Side-chain chemistry of a minibinder against a flavodoxin-like domain

How does a small protein hold on to a surface where charged, polar and greasy groups lie side by side? That is the problem at this site on a flavodoxin-like domain-containing protein from Bacillota. Its helices and loops present lysine, arginine and histidine among methionines and aromatic rings, and any polar group that a partner covers needs compensation for the water it loses.

The target sequence is: MKIDIIYHSLTGCTKKVAQAIYDGLDSLKQWPDIPVAEKRLLDFKQKPECAAADYVALGYYVTQGSMDEQFQAWLPHLAGKRVFVFCTLAYFADSEHAFTAIRNGVNLVKAAGAEVIGSYVCNGALDPQMIEKFKRAAKTMGDGAVAREHAYTPEKGLRYELFKSHPTAAECALASERFNERLVLSERVAHLAAPGSHLQ

We start from this 84-residue minibinder: MARLKLGNKTVTAEALEEDGKNYLLVLVAASDDPEYLDEYLFPIDGGKDEEAIAGLREVLAKAGATDAEIERVAEEAREILRAR

Folding the sequences together gives this model.
Amino acid sequence: MKIDIIYHSLTGCTKKVAQAIYDGLDSLKQWPDIPVAEKRLLDFKQKPECAAADYVALGYYVTQGSMDEQFQAWLPHLAGKRVFVFCTLAYFADSEHAFTAIRNGVNLVKAAGAEVIGSYVCNGALDPQMIEKFKRAAKTMGDGAVAREHAYTPEKGLRYELFKSHPTAAECALASERFNERLVLSERVAHLAAPGSHLQ
Amino acid sequence: MARLKLGNKTVTAEALEEDGKNYLLVLVAASDDPEYLDEYLFPIDGGKDEEAIAGLREVLAKAGATDAEIERVAEEAREILRAR
């Protein structure tokens, strides 16, 4: 089979996870029924094609609670593919924000005509330029729900410092493990449905 | 502050002075996304209020505002700039 890891990364966090997934494909050798003929690591900025891929791991950085508009417009290239969807965000991975962000990406990939075999979301460092935008927002947005969500506070500053080490090695390893398990399961299920499987 | 809610997005416009320079600060925030904030700093020094309002109109159009909404928010922003 042919496997493409395709990512769109702003600050390198999504790329770090994508690299770990790519490197972790070597562990598929422990499953002799899962032959990997080719693996590729592809940066969306270089306008990749995935027509020959059987499986795609698709990674996006979260913006506006989802993937960016250019990446969304490209998703029709995934029609008929089996896709693992992952994202990185500068927030807690067990938050409602994270659940919404990955759900939105999964739904977009499904709407593009792909089969989603699994998903993963993890924390990453916040872009320092965004911190400066939040500081300017604190000067002008006043009080209210939108201001509380988007304006800089000292408490948020502590959170941003905590996030500087993310994605961690453990988070990257878990992304790799989850992709490999979903790929193996998807392949084995496909072999059960293969023509003549019931004639054995 | 001029403000418009468009589905899960909120667009705000306000005057900002920073480092001795004056701007129309336009922000696009998404509900339930604490990481997302688009920012546009349109200079207004040297009598450039209407250029800044044109920039605001483009941001509002991209965000999906109707012509009536754009006109209302643009007029509110003009009043903010006149009053500064």

All structures and binding effects here come from computed models of the complex, and none is measured. Each variant alters the binder and is compared with the parent, the best design up to that point.

We begin in a binder loop with L37→A, which is predicted to weaken binding greatly. The leucine rests against the target's K133, F134 and H150. With alanine, the binder cannot be placed reliably, so we can only infer that a methyl group is too small for this patch. Leucine stays.

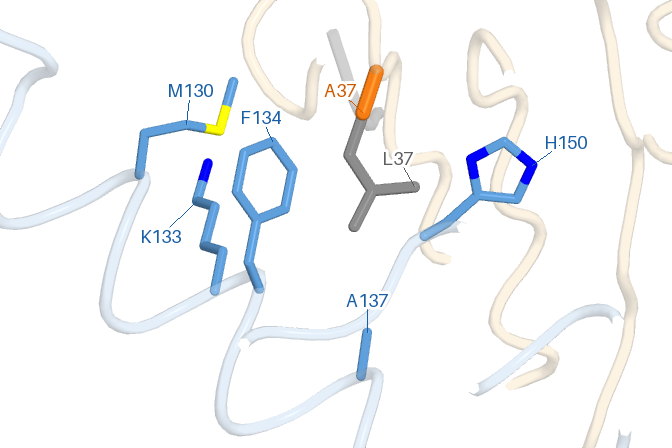
L37→A beside target K133, F134 and H150, with the old side chain gray, the new one orange and target residues blue. Only one of the repeated predictions is pictured each time, with dashes for its possible hydrogen bonds; some don't hold up in repeat predictions, and the text doesn't count them.

Next door, Y36→K lowers computed binding. The tyrosine lies against target Q64, while the lysine variant yields no trustworthy arrangement of the complex. A flexible, charged chain may be a poor substitute for a flat ring, and we leave it behind.

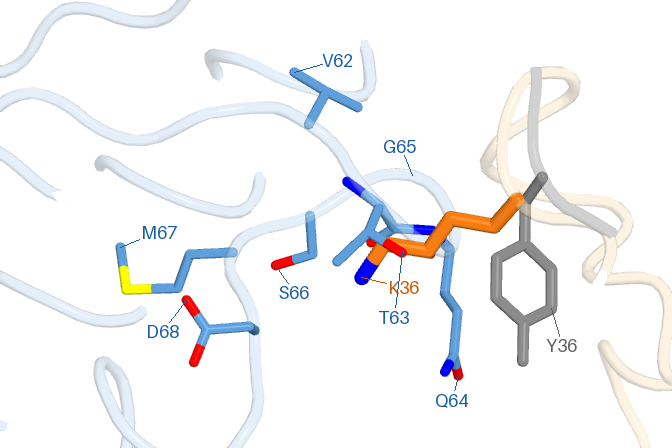
Y36→K, laid onto the parent's pose, near target T63, Q64 and G65.

At the same position, Y36→F leaves computed binding about level. Phenylalanine still meets target Q64, and its backbone gains a hydrogen bond to target H150, while binder E18 stops packing against target R136. The hydroxyl seems dispensable when the ring remains. We keep the parent.

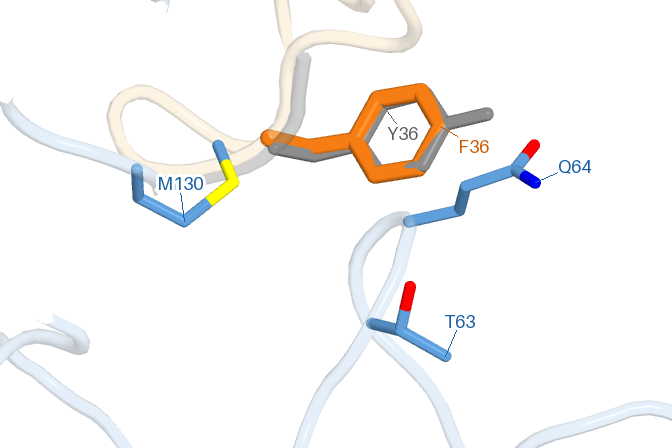
Y36→F with target T63, Q64 and M130.

D32→N, in the same loop, is predicted to strengthen binding. The aspartate's backbone hydrogen-bonds to target H97, whereas asparagine only grazes H97 and Q64, so the contacts do not explain the gain. Removing a charge from an acidic loop may help. This variant becomes the parent.

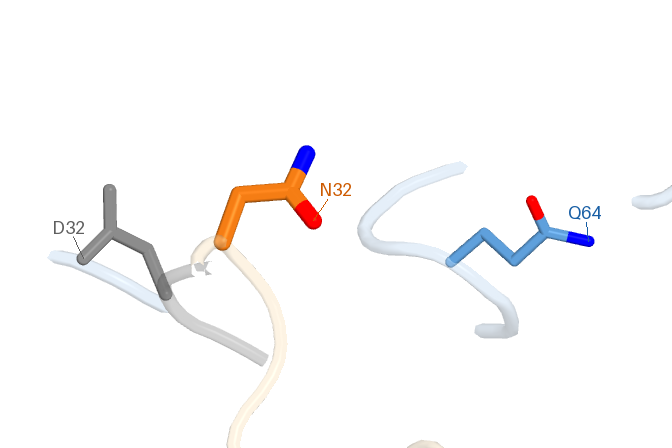
D32→N next to target Q64.

With A30→Y, on the binder's third strand, computed binding goes up sharply. The backbone hydrogen bond to target H150 persists, and the ring now reaches target Q64, plausibly covering surface that alanine leaves open. Elsewhere, binder L16 gains contact with target K139 and T140, and binder Y36 with target M130, although some loop contacts lapse. We carry Y30 forward.

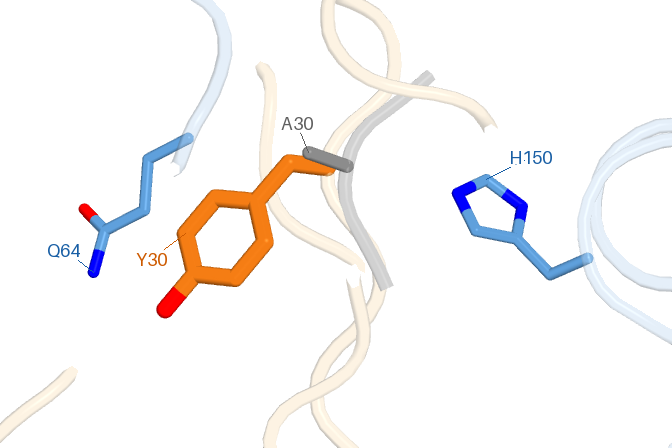
A30→Y with target Q64 and H150.

On this new parent, L37→A sends computed binding far down. Alanine only brushes target K133, F134 and H150, where leucine sits snugly. Binder L27 also parts from target A137 and M141, and binder E18 loses its salt bridge to target R136. The leucine, which we retain, apparently helps seat the strands too.

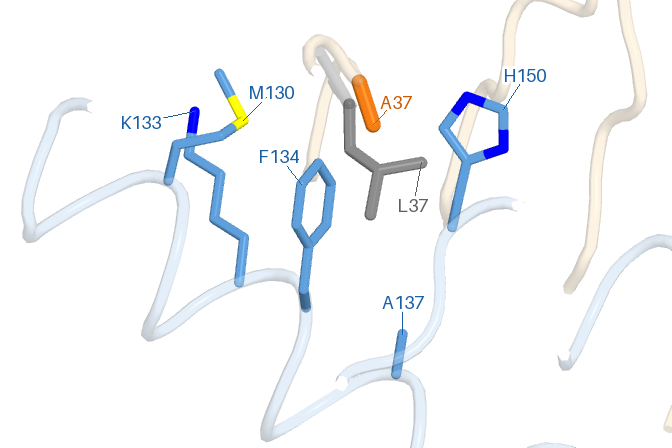
L37→A among target M130, K133, F134, A137 and H150.

D38→G, on the fourth strand, is predicted to weaken binding severely and is dropped. The aspartate hardly reaches target Q64, and the variant has no dependable modelled placement, so contacts tell us little. Glycine's flexibility could loosen the strand and the adjoining loop.

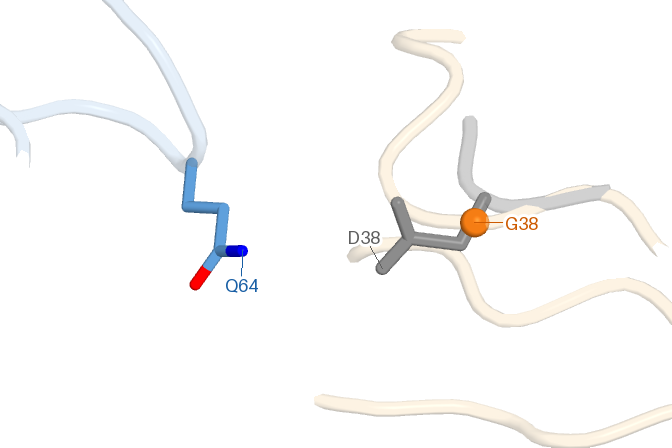
D38→G, superimposed on the parent's pose, near target Q64.

Back on the third strand, Y30→I makes no appreciable difference to predicted binding. Like tyrosine, isoleucine leans on target Q64 and keeps the backbone bond to target H150, while the neighbouring binder loop trades some contacts for others. An aromatic ring seems optional here, though Y30 remains in the parent.

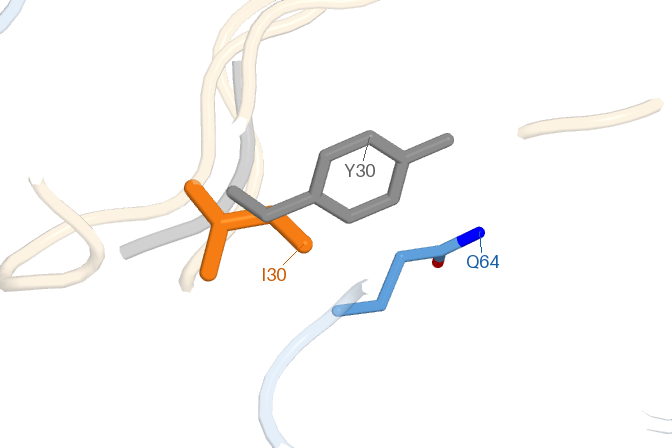
Y30→I beside target Q64.

With Y30→S, computed binding falls steeply. Serine preserves the backbone bond to target H150 but gives up the packing against Q64, and binder N32 loses a hydrogen bond to that glutamine's backbone. Tyrosine and isoleucine both outdo alanine and serine, which suggests that this position needs bulk. Tyrosine stays.

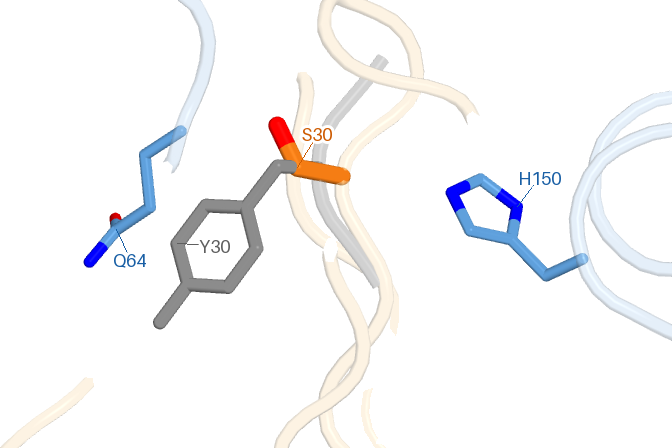
Y30→S with target Q64 and H150.

E39→W, on the fourth strand, brings a large drop in computed binding. Glutamate lies along target K133 and R136 and forms a salt bridge with the arginine. Tryptophan touches both and adds target A137, but cannot pair charges, and binder E14 and L16 lose contacts. Lost charge, added bulk or both may be responsible, and we keep glutamate.

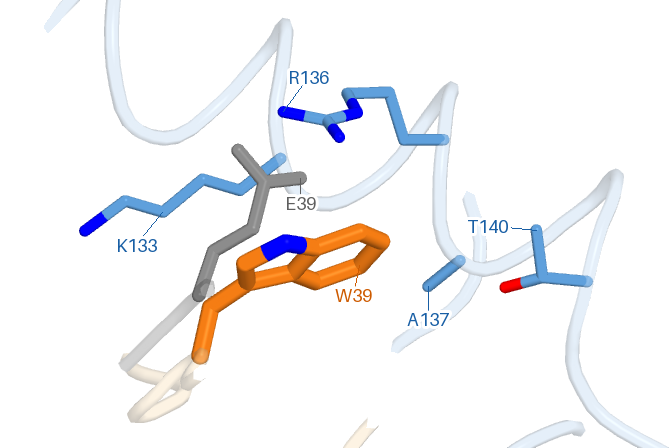
E39→W facing target K133, R136, A137 and T140.

L25→I, on the third strand, raises computed binding. Both isomers press against target R136 and T140, and binder L16 loses touch with target K139, so the contacts offer no clear reason. Beta-branched side chains generally suit strands, which may matter here. I25 joins the parent.

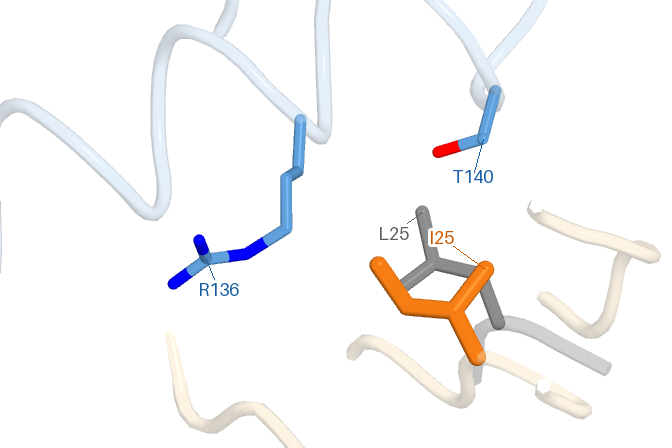
L25→I against target R136 and T140.

On the second strand, T12→K is predicted to weaken binding. Threonine scarcely meets target M141, while lysine lies against it and hydrogen-bonds to its backbone. However, binder M1 loses its own contact with that methionine. This exchange, or extra positive charge near a basic helix, may outweigh the new bond, and threonine stays.

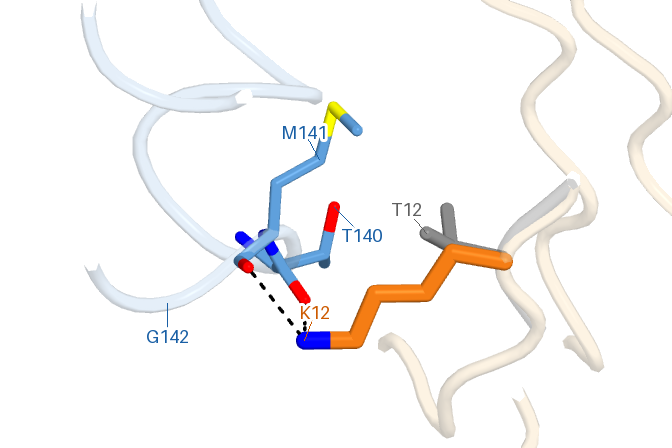
T12→K near target T140, M141 and G142.

In the loop, L37→G cuts computed binding heavily. Glycine has only faint contact with target M130, K133 and F134, and the salt bridge from binder E18 to target R136 disappears. As with alanine, the likely cost is the empty space where leucine's nonpolar side chain sits. The parent stands.

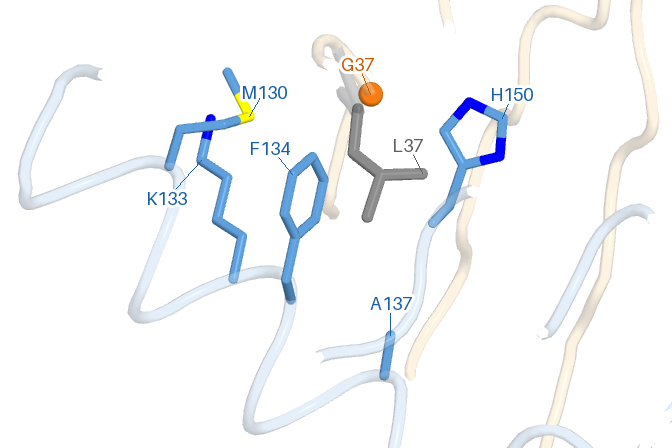
L37→G with target M130, K133, F134 and H150.

A29→E, on the third strand, is predicted to weaken binding a great deal. Alanine nestles against target H150, and glutamate adds a hydrogen bond to it. But binder L37 loses that histidine, and binder T10 loses target V146. A long, charged side chain probably disturbs a close fit, and we retain alanine.

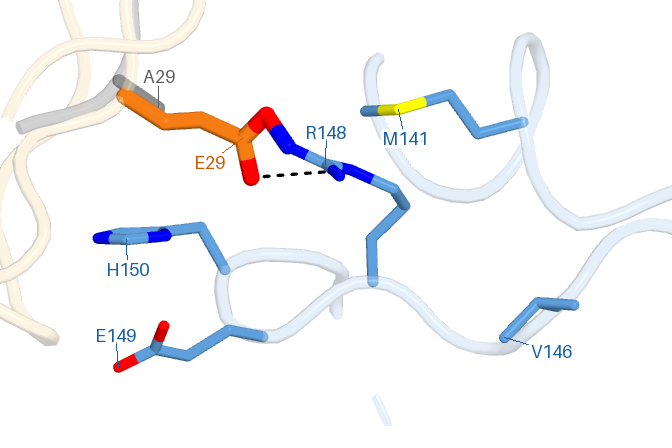
A29→E near target V146, E149 and H150.

Computed binding goes down with L16→A, on the second strand. Leucine spans target R136 and T140, whereas alanine just skims T140, and binder I25 also loses contact with the arginine. The two larger side chains seem to cover this helix together, and leucine is kept.

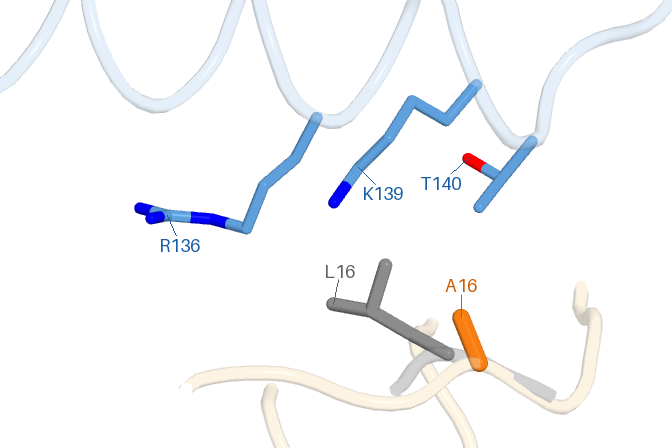
L16→A opposite target R136, K139 and T140.

E58→S, in the binder's first helix, leaves predicted binding essentially unchanged. Neither residue makes lasting contact with the target, which fits the neutral outcome. The change is not adopted.

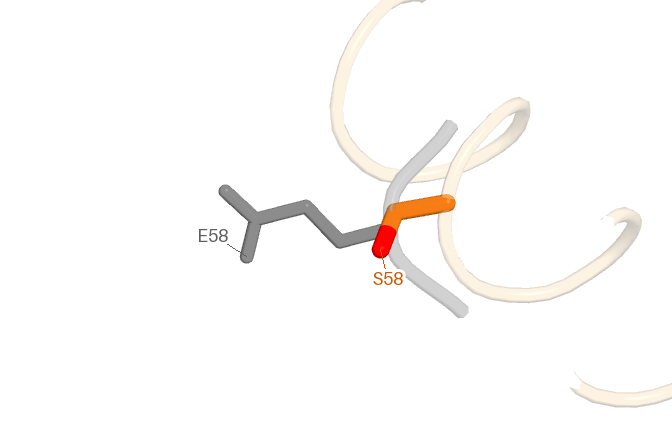
E58→S, with no target residue close enough to draw.

In the loop, D33→L lowers computed binding. Aspartate hydrogen-bonds to the backbone of target Q64 and G65, and to target H97. Leucine still touches Q64 and keeps a backbone bond to target H150, but its hydrocarbon side chain cannot accept hydrogen bonds, which probably explains the loss. Aspartate stays.

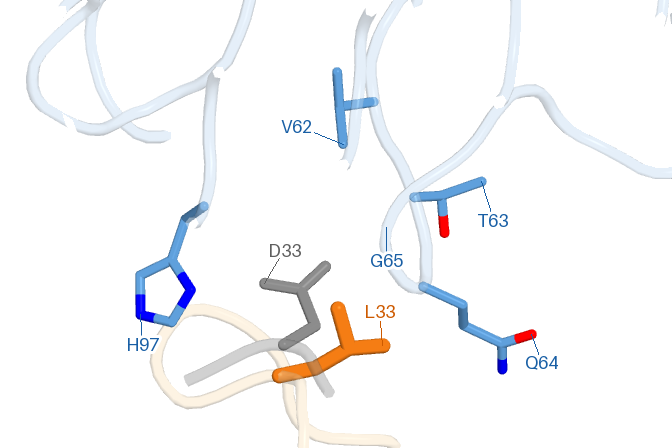
D33→L beside target Q64, G65 and H97.

The best design of the series is therefore A30→Y + D32→N + L25→I. Its interface is modelled with confidence, and it is predicted to bind far more strongly than the starting design.

Its sequence is: MARLKLGNKTVTAEALEEDGKNYLIVLVAYSNDPEYLDEYLFPIDGGKDEEAIAGLREVLAKAGATDAEIERVAEEAREILRAR

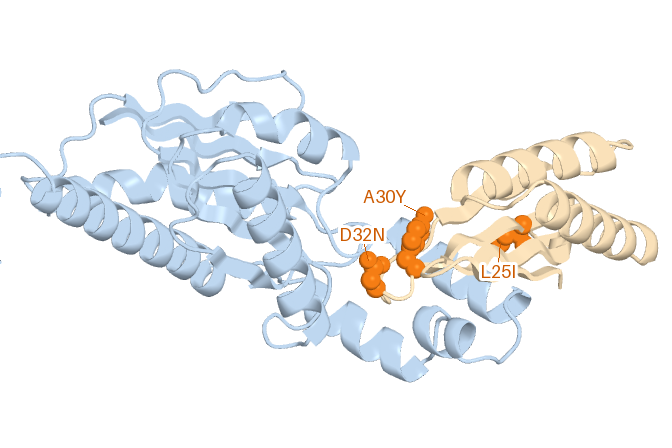
The whole final complex, with the target pale blue, the binder pale orange and the side chains that differ from the start as orange spheres.

So what does this target want from a binder? Along the target's helices, the predictions favor fitted nonpolar side chains: above all leucine at binder position 37, against target K133, F134 and H150, supported by binder L16 and I25 over target R136 and T140. They favor a small residue at binder position 29 and glutamate at 39, paired with target R136. Around target Q64, they favor a bulky tyrosine or isoleucine at binder position 30, an aromatic ring at 36, asparagine over aspartate at 32, and a hydrogen-bonding aspartate at 33.

On the binder, the predictions argue against trimming positions 16, 30 or 37, against glycine at 38, and against lysine at 12 or 36. They also disfavor replacing the acids at 33 and 39 with greasy side chains, or adding a hydrogen bond, as at 12 and 29, at the expense of a neighbour's packing.